Designing a nanobody against a DUF2141 domain-containing protein

Target, a DUF2141 domain-containing protein from Pseudomonadota: MARRLAGAALALSLMGASPVASLDVAVEGLRSAKGQLRVCLTADPKNFPACVDDARAVTRTVAAADRGLRLEGLAPGHYAIAVIHDANGNAKLDTFMGIPKEGFGFSRNPAIGFGPPKFTAAAFDLGADGGVQPVKMRYLL

Starting nanobody, numbered sequentially along the chain: QVQLQESGGGLVQAGGSLRLSCAASGNTLGRFQMGWYRQAPGKEREFVAAILFMGLTSYADSVKGRFTISRDNAKNTVYLQMNSLKPEDTAVYYCASSFGAYWGQGTQVTVSS

Structure prediction before any mutation:
């Protein structure tokens, strides 16, 4: 009985052996350590930066005091990251006259001019060796 | 080139409902930040609702619990569901994108008492 279970576990392990990588997201320029960071990693240009209802996107919420997070089990690929600093931790947009008080940032720190950040300007390659991706936070208010 | 097109305005009785749409032409404009503003005759334009990427929303106190902003990323369209409408909601409603960098032409909402 134990040897059959061990054989089955080994077969499942072989079926699950795919290249995986880890990614350290390093959040810089936080205005405070209060609240939470809401992080989205996506490979889909159409999901960036919206990051809603996409089962393949990797989403995390961590304490802002962590100033980042480590994402594991990622397939090598072409990704972009979006980050929101929710200083109140309430998952609601806190605005003044429609302008958010929350900070936000994107991988590769693209310009946020008169249009949305482009996926191509934010995207980076993640190889099997993993990596570190800095994200600088920006606050409009 | 970015264009925002509102639709869905009209005349409605008090207590009724309307759903406004804002279709964004261009790349991913509706996936970043979209907002609704309104302007009644003789008054300053005021904030109504906003939606940011990752789905965070905000509402003016005067519309909380009655209005709902939502987004359909596949259609690059943002919606404003307006319920329990009051005569005080009568205004031209504008959608705006990228924190006011782009504006639509507006759609009239008239709520009769």
């Amino acid at each position: 009985m134990a040897r059959r279970l061990a054989g089955a576990a080994l077969a499942l392990s072989l079926m699950g052996a795919s290249p995986v990588a880890s990614l350290d997201v390093a959040v810089e320029g936080l205005r405070s350590a209060k609240g939470q960071l809401r992080v989205c990693l996506t490979a889909d240009p159409k999901n960036f930066p919206a990051c809603v209802d996409d089962a393949r996107a990797v989403t995390r919420t961590v304490a802002a005091a962590d100033r980042g997070l480590r994402l594991e089990g990622l397939a090598p690929g072409h990704y972009a990251i979006a980050v929101i600093h929710d200083a109140n931790g309430n998952a609601k947009l806190d605005t003044f006259m429609g302008i958010p008080k929350e900070g936000f940032g994107f991988s590769r720190n693209p310009a946020i001019g008169f249009g949305p950040p482009k996926f191509t300007a934010a995207a980076f390659d993640l190889g099997a060796d993993g990596g570190v991706q800095p994200v600088k936070m920006r606050y409009l208010l | 080139q970015v264009q925002l097109q509102e639709s869905g305005g009209g005349l409605v009785q008090a207590g009724g409902s309307l759903r406004l749409s804002c279709a964004a032409s261009g790349n991913t404009l509706g996936r970043f930040q979209m907002g609704w503003y309104r302007q009644a005759p003789g008054k300053e334009r005021e904030f109504v609702a906003a939606i940011l990427f990752m789905g965070l929303t905000s509402y003016a106190d005067s519309v909380k619990g009655r209005f709902t902003i939502s987004r359909d990323n596949a259609k690059n369209t943002v919606y404003l569901q307006m319920n329990s409408l009051k005569p005080e909601d009568t205004a031209v409603y504008y959608c705006a994108s990228s924190f006011g960098a782009y504006w639509g032409q507006g759609t009239q909402v008239t709520v009769s008492s």

All structures and binding effects here are computed rather than measured, and may be mistaken.

1. This candidate puts phenylalanine in place of the binder's Leu56 (CDR2), asparagine in place of Ser98 and glutamine in place of Tyr102 (both CDR3). Its predicted affinity comes out behind the starting design, which remains the current lead. Phe56 reaches more of the target and Asn98 hydrogen-bonds to the backbone of target Phe114. However, position 102 lets go of Phe114, and binder Arg31 and Phe53 lose target Ala50, which may outweigh the gains.

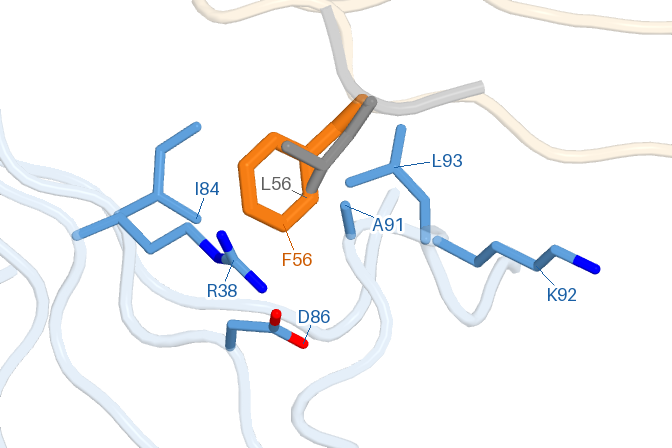
Phenylalanine (orange) in place of Leu56 (gray), with target residues including Ile84, Lys92 and Leu93 in blue. Here and below, any dashes link polar atoms that lie close in one sampled model; some don't hold up in repeat predictions, and the text doesn't count them.

2. With methionine in place of Asn27 (CDR1), tyrosine in place of Phe53 and phenylalanine in place of Met54 (both CDR2), the binder is predicted to bind far worse. No reliable pose emerges. In the current lead, Phe53 and Met54 fill a largely hydrophobic patch around target Ala82 and Ile84, where bulkier groups may not fit.

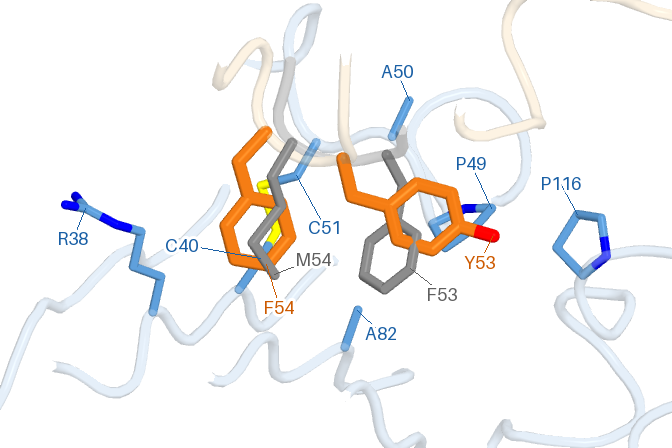
Tyrosine and phenylalanine in place of Phe53 and Met54, with target Cys40, Pro49 and Ala82.

3. Phenylalanine in place of Leu52, aspartate in place of Gly55 (both CDR2) and glycine in place of Ser98 leave predicted affinity improved. Leu52 meets only target Leu93, whereas the ring also reaches Ile84, Pro100 and Phe104, plausibly burying more hydrophobic surface. Asp55 settles against target Val52. No swap is isolated, and all three carry forward as the current lead.

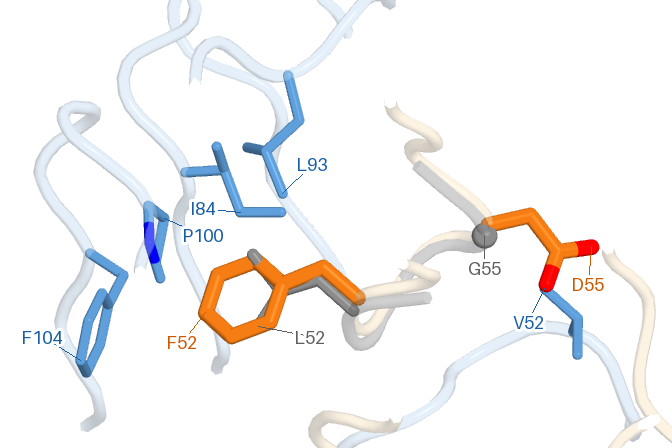
Phenylalanine and aspartate in place of Leu52 and Gly55, with target Val52, Leu93, Pro100 and Phe104.

4. With tryptophan in place of both Phe53 and Met54, computed affinity comes out far behind the current lead. The binder cannot be placed with confidence. Two bulky indoles probably overfill the space between target Cys40, Ile84 and Phe104.

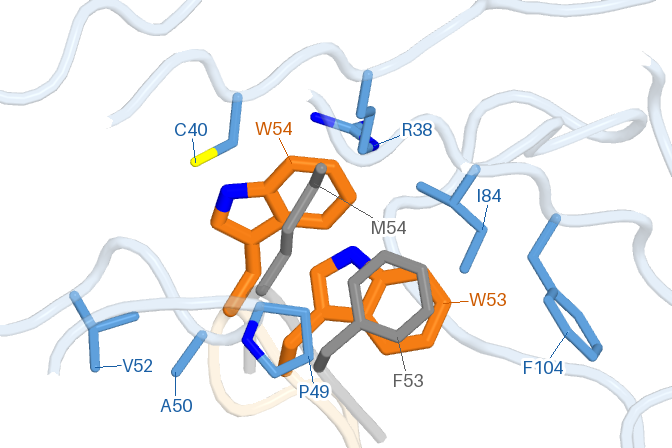
Tryptophans in place of Phe53 and Met54, with target Cys40, Ile84 and Phe104.

5. As for aspartate in place of Thr28 and histidine in place of Gln33 (both CDR1), the binder is expected to bind better. Gln33 only grazes target Gly98, while histidine hydrogen-bonds to that residue's backbone and rests on target Pro100. Position 28 stays peripheral, so histidine is the likelier contributor, though it is not tested alone. Both swaps join the current lead.

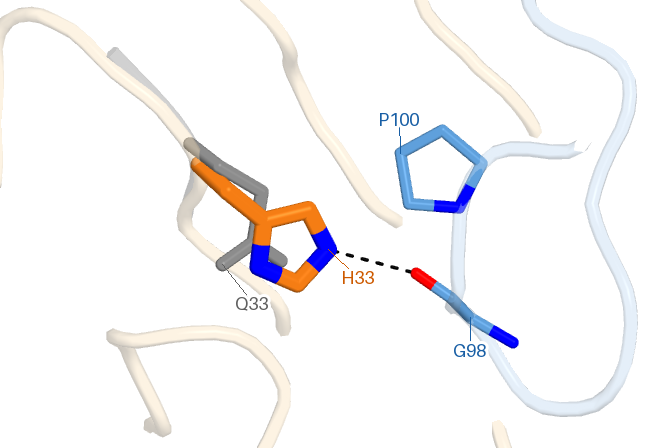
Histidine in place of Gln33, with target Gly98 and Pro100.

6. Valine in place of Leu29 and lysine in place of Arg31 (both CDR1) leave predicted affinity about unchanged, and neither is kept. Either side chain at 29 merely skims the target's Phe114 to Pro116 loop. Lysine gives up arginine's hydrogen bond to the backbone of target Lys46, suggesting that this bond is worth little.

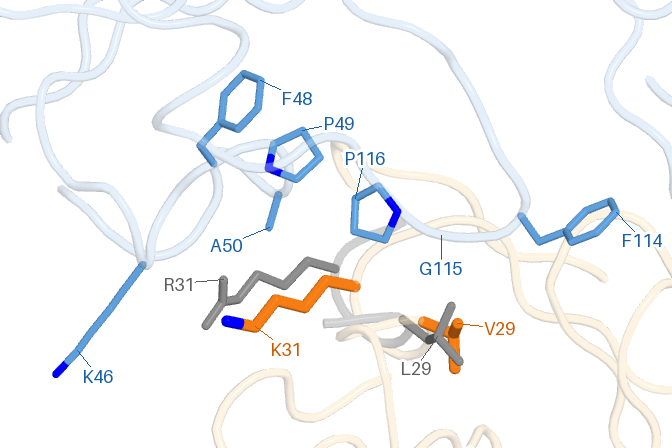
Valine and lysine in place of Leu29 and Arg31, with target Lys46, Phe114 and Pro116.

7. With lysine in place of Arg31 and leucine in place of Phe53, modelled affinity comes out even, and the current lead stays. Leucine keeps target Pro49, Phe104 and Phe106 but loses Ala82, Val83 and Ile84. A somewhat smaller hydrophobic residue thus seems acceptable at 53.

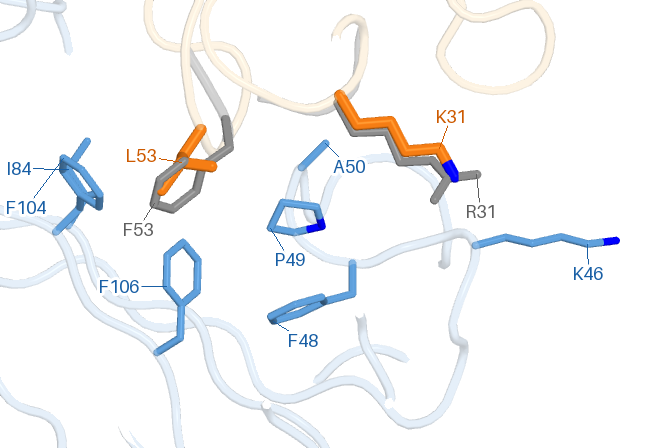
Lysine and leucine in place of Arg31 and Phe53, with target Lys46, Pro49 and Phe106.

8. Given phenylalanine in place of Arg31, glutamine in place of Leu56 and tryptophan in place of its own Gly98, the binder ends up with worse predicted binding. Trp98 spreads over the target's Phe114 loop, but binder Ala101 and Tyr102 lose Phe114. Glutamine also sets a polar amide against target Ile84 and Leu93. Either change could be costly.

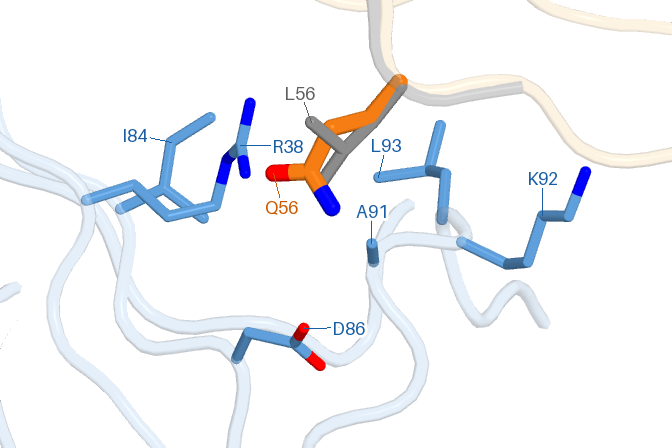
Glutamine in place of Leu56, with target Ile84, Lys92 and Leu93.

9. Tyrosine in place of Phe52, tryptophan in place of Phe53 and alanine in place of Met54 leave predicted affinity greatly diminished. There is no dependable pose to inspect. Alanine presumably cannot match methionine's reach to target Val39 and Cys40, while the enlarged rings may crowd the neighbouring patch.

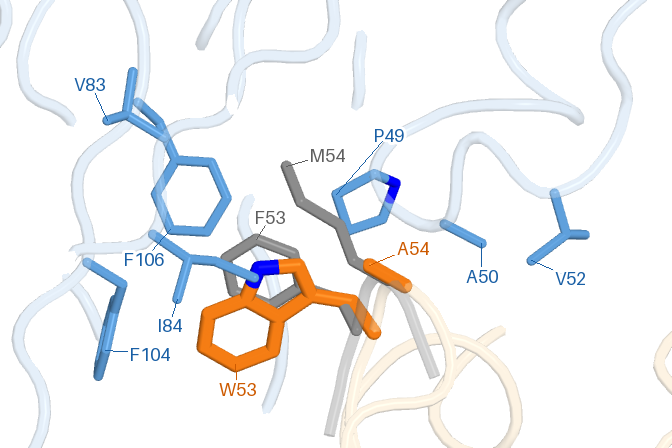
Tryptophan and alanine in place of Phe53 and Met54, with target Pro49, Ile84 and Phe106.

10. With valine in place of both Met54 and Leu56, expected affinity falls far behind the current lead. The binding arrangement is again uncertain. Valine is hydrophobic but short and branched near the backbone, so length and shape probably matter around target Ile84, which both original residues touch.

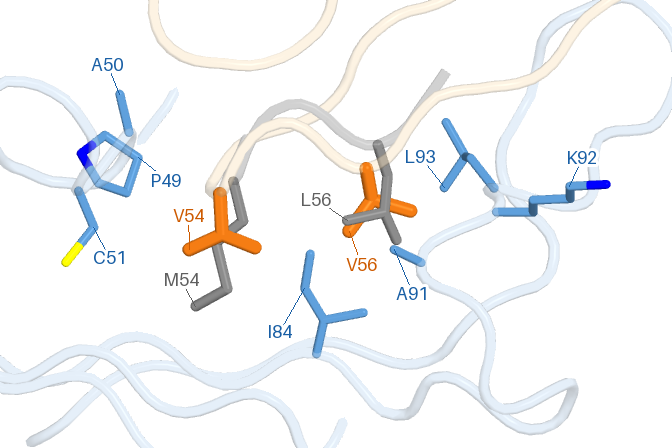
Valines in place of Met54 and Leu56, with target Ala50, Ile84 and Leu93.

11. As for leucine in place of His33 and isoleucine in place of Leu56, the binder is predicted to bind worse. Isoleucine keeps the same partners, but Leu33 cannot make the side-chain hydrogen bond to target Gly98. Binder framework residues Tyr37 and Phe47 also detach from the target's Met97 and Gly98 stretch, suggesting that histidine helps hold this loop.

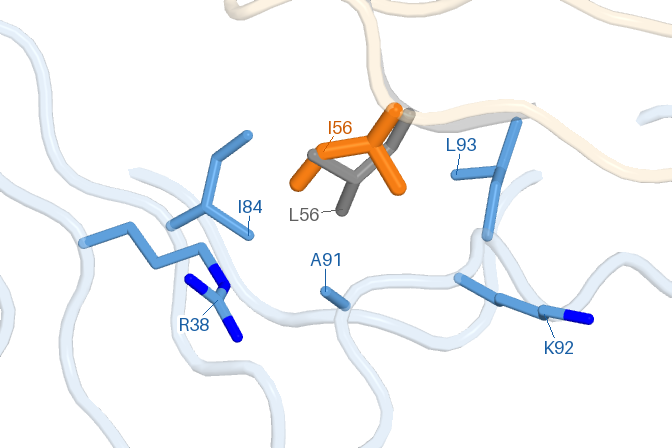
Isoleucine in place of Leu56, with target Ile84, Lys92 and Leu93.

12. With tyrosine in place of Arg31 and alanine in place of Ser58 (CDR2), predicted affinity is retained, and the current lead stands. Hydrogen bonds to the backbones of target Lys46 and Leu93 disappear, while tyrosine lies against target Phe48, Pro49 and Ala50. Either those bonds matter little or the new packing compensates.

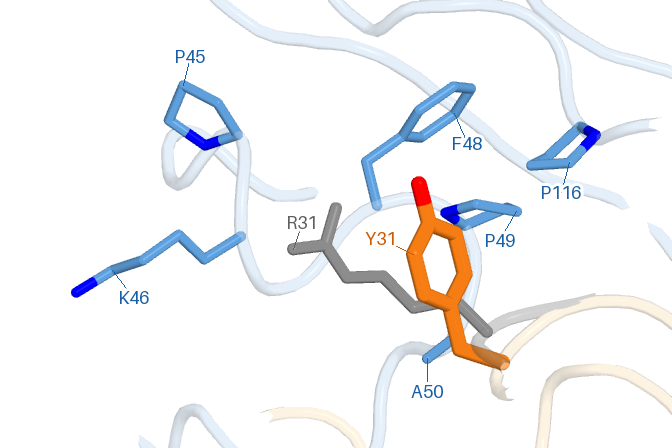
Tyrosine in place of Arg31, with target Lys46, Phe48, Pro49 and Ala50.

13. With glycine in place of Phe32 (CDR1), leucine in place of Phe53 and glycine in place of Asp55, computed affinity comes out behind. Position 32 loses target Phe104, Phe106 and Gly115, and position 55 loosens from target Val52. Since candidate 7 tolerates Leu53, the glycines are the likelier cause.

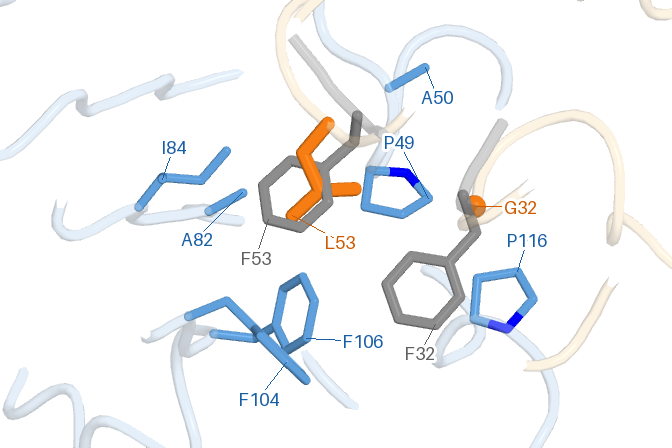
Glycine and leucine in place of Phe32 and Phe53, with target Phe104, Phe106 and Pro116.

14. Given glutamine in place of Arg31 and isoleucine in place of Phe32, the binder is expected to bind far worse. Glutamine drops the apparently dispensable bond to target Lys46. Isoleucine gains target Pro49 but loses Phe104 and Gly115, hinting that a ring matters at 32. The contacts do not explain why this drop exceeds the one with glycine there.

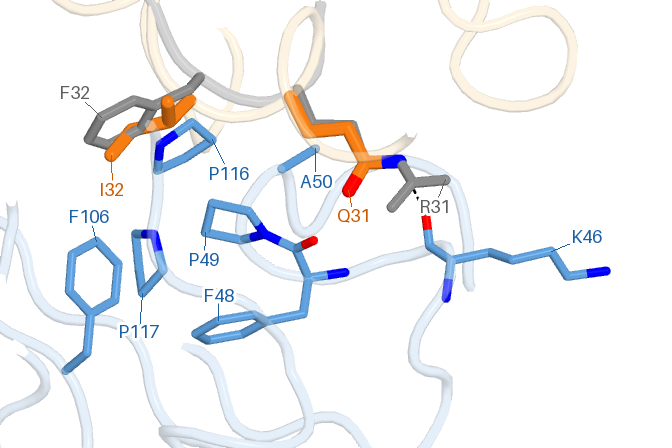
Glutamine and isoleucine in place of Arg31 and Phe32, with target Lys46, Phe106 and Pro116.

15. Tryptophan in place of both Leu29 and Phe53 leaves modelled affinity sharply diminished. Trp29 adds packing along the target's Phe114 loop, but Trp53 loses target Ala82 and Val83. Leucine loses these too without evident cost, so the trouble may lie in accommodating the indole.

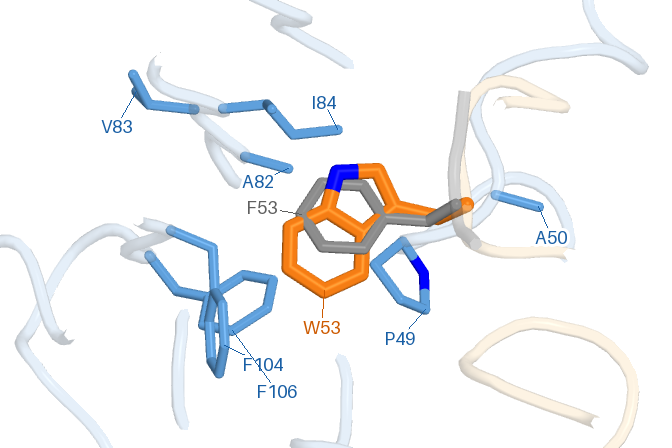
Tryptophan in place of Phe53, with target Ala82, Val83, Phe104 and Phe106.

16. With tryptophan in place of both Arg31 and Phe53, predicted affinity comes out far behind. Trp31 finds no lasting partner, Trp53 loses target Phe104, and binder framework residue Asn73 loses its hydrogen bond to target Asp53. Excess bulk may be shifting the binder.

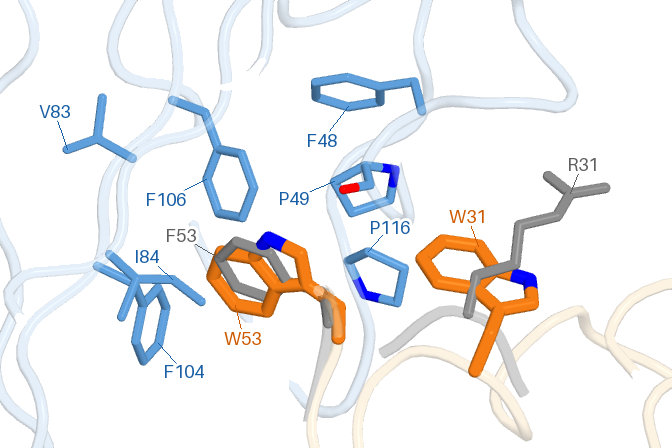
Tryptophans in place of Arg31 and Phe53, with target Pro49, Ile84 and Phe104.

17. As for tryptophan in place of Phe52, tyrosine in place of Met54 and methionine in place of Phe99 (CDR3), computed binding ends up far worse. Positions 52 and 99 keep their partners, but Tyr54 loses target Val39, Cys40 and Ala82. A rigid ring seems unable to follow methionine's flexible chain to these strands.

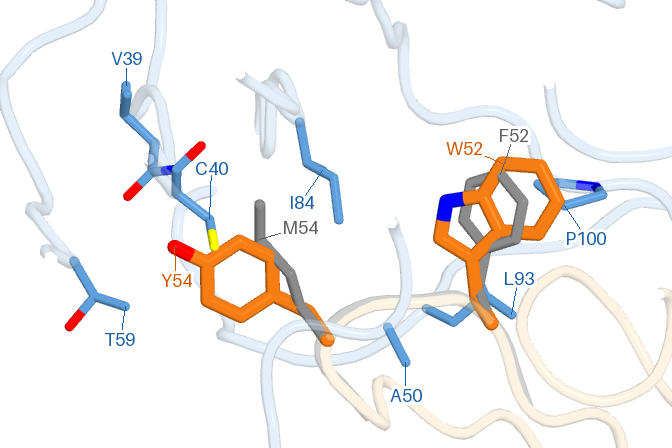
Tryptophan and tyrosine in place of Phe52 and Met54, with target Val39, Cys40 and Leu93.

18. Asparagine in place of Phe52, tyrosine in place of Phe53 and glycine in place of Ala101 (CDR3) leave predicted affinity greatly diminished. Asn52 keeps only target Leu93, and Gly101 scarcely reaches target Phe114. Tyr53 hydrogen-bonds to the backbone of target Val83, but binder positions 32, 52 and 53 all lose target Phe104. The new bond apparently cannot repay the lost packing.

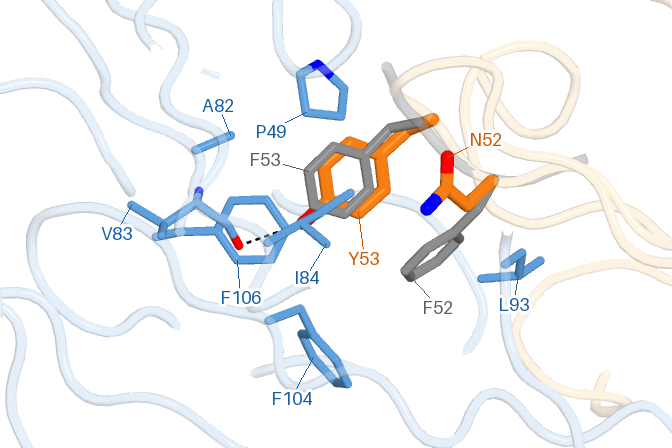
Asparagine and tyrosine in place of Phe52 and Phe53, with target Val83, Leu93 and Phe104.

The best design overall is candidate 5, carrying Asp28, His33, Phe52, Asp55 and Gly98. It is predicted to bind far better than the start, with moderate confidence in the modelled interface.

Final sequence: QVQLQESGGGLVQAGGSLRLSCAASGNDLGRFHMGWYRQAPGKEREFVAAIFFMDLTSYADSVKGRFTISRDNAKNTVYLQMNSLKPEDTAVYYCASGFGAYWGQGTQVTVSS

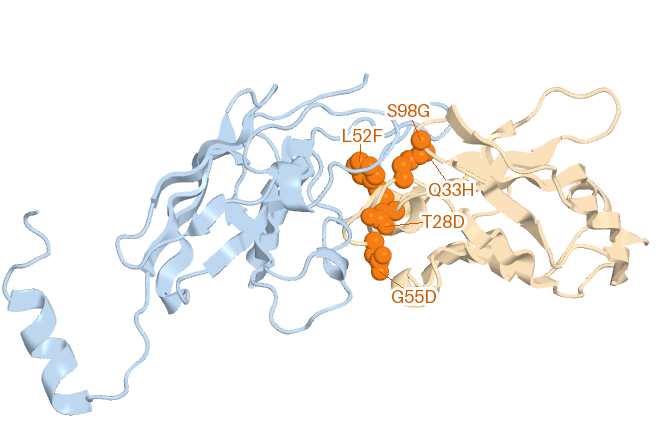
The final complex, with the target pale blue, the binder pale orange and side chains that differ from the start as orange spheres.

Against this target, the predictions favor a closely fitted hydrophobic core: binder phenylalanines at 32, 52 and 53 around target Phe104, a flexible methionine at 54 reaching target Cys40, and leucine at 56 against target Ile84 and Leu93. At the rim, they favor histidine at 33 to hydrogen-bond with the target's backbone, and binder Ala101 and Tyr102 against target Phe114. Binder position 31 appears to accept lysine or tyrosine, and 53 to accept leucine.

They disfavor tyrosine or tryptophan at 53, removal of the ring at 32, and every replacement tried at 54 and 56. Because the swaps come in groups, each of these preferences is an inference, but together they suggest that matching the target's shape counts for more than adding bulk.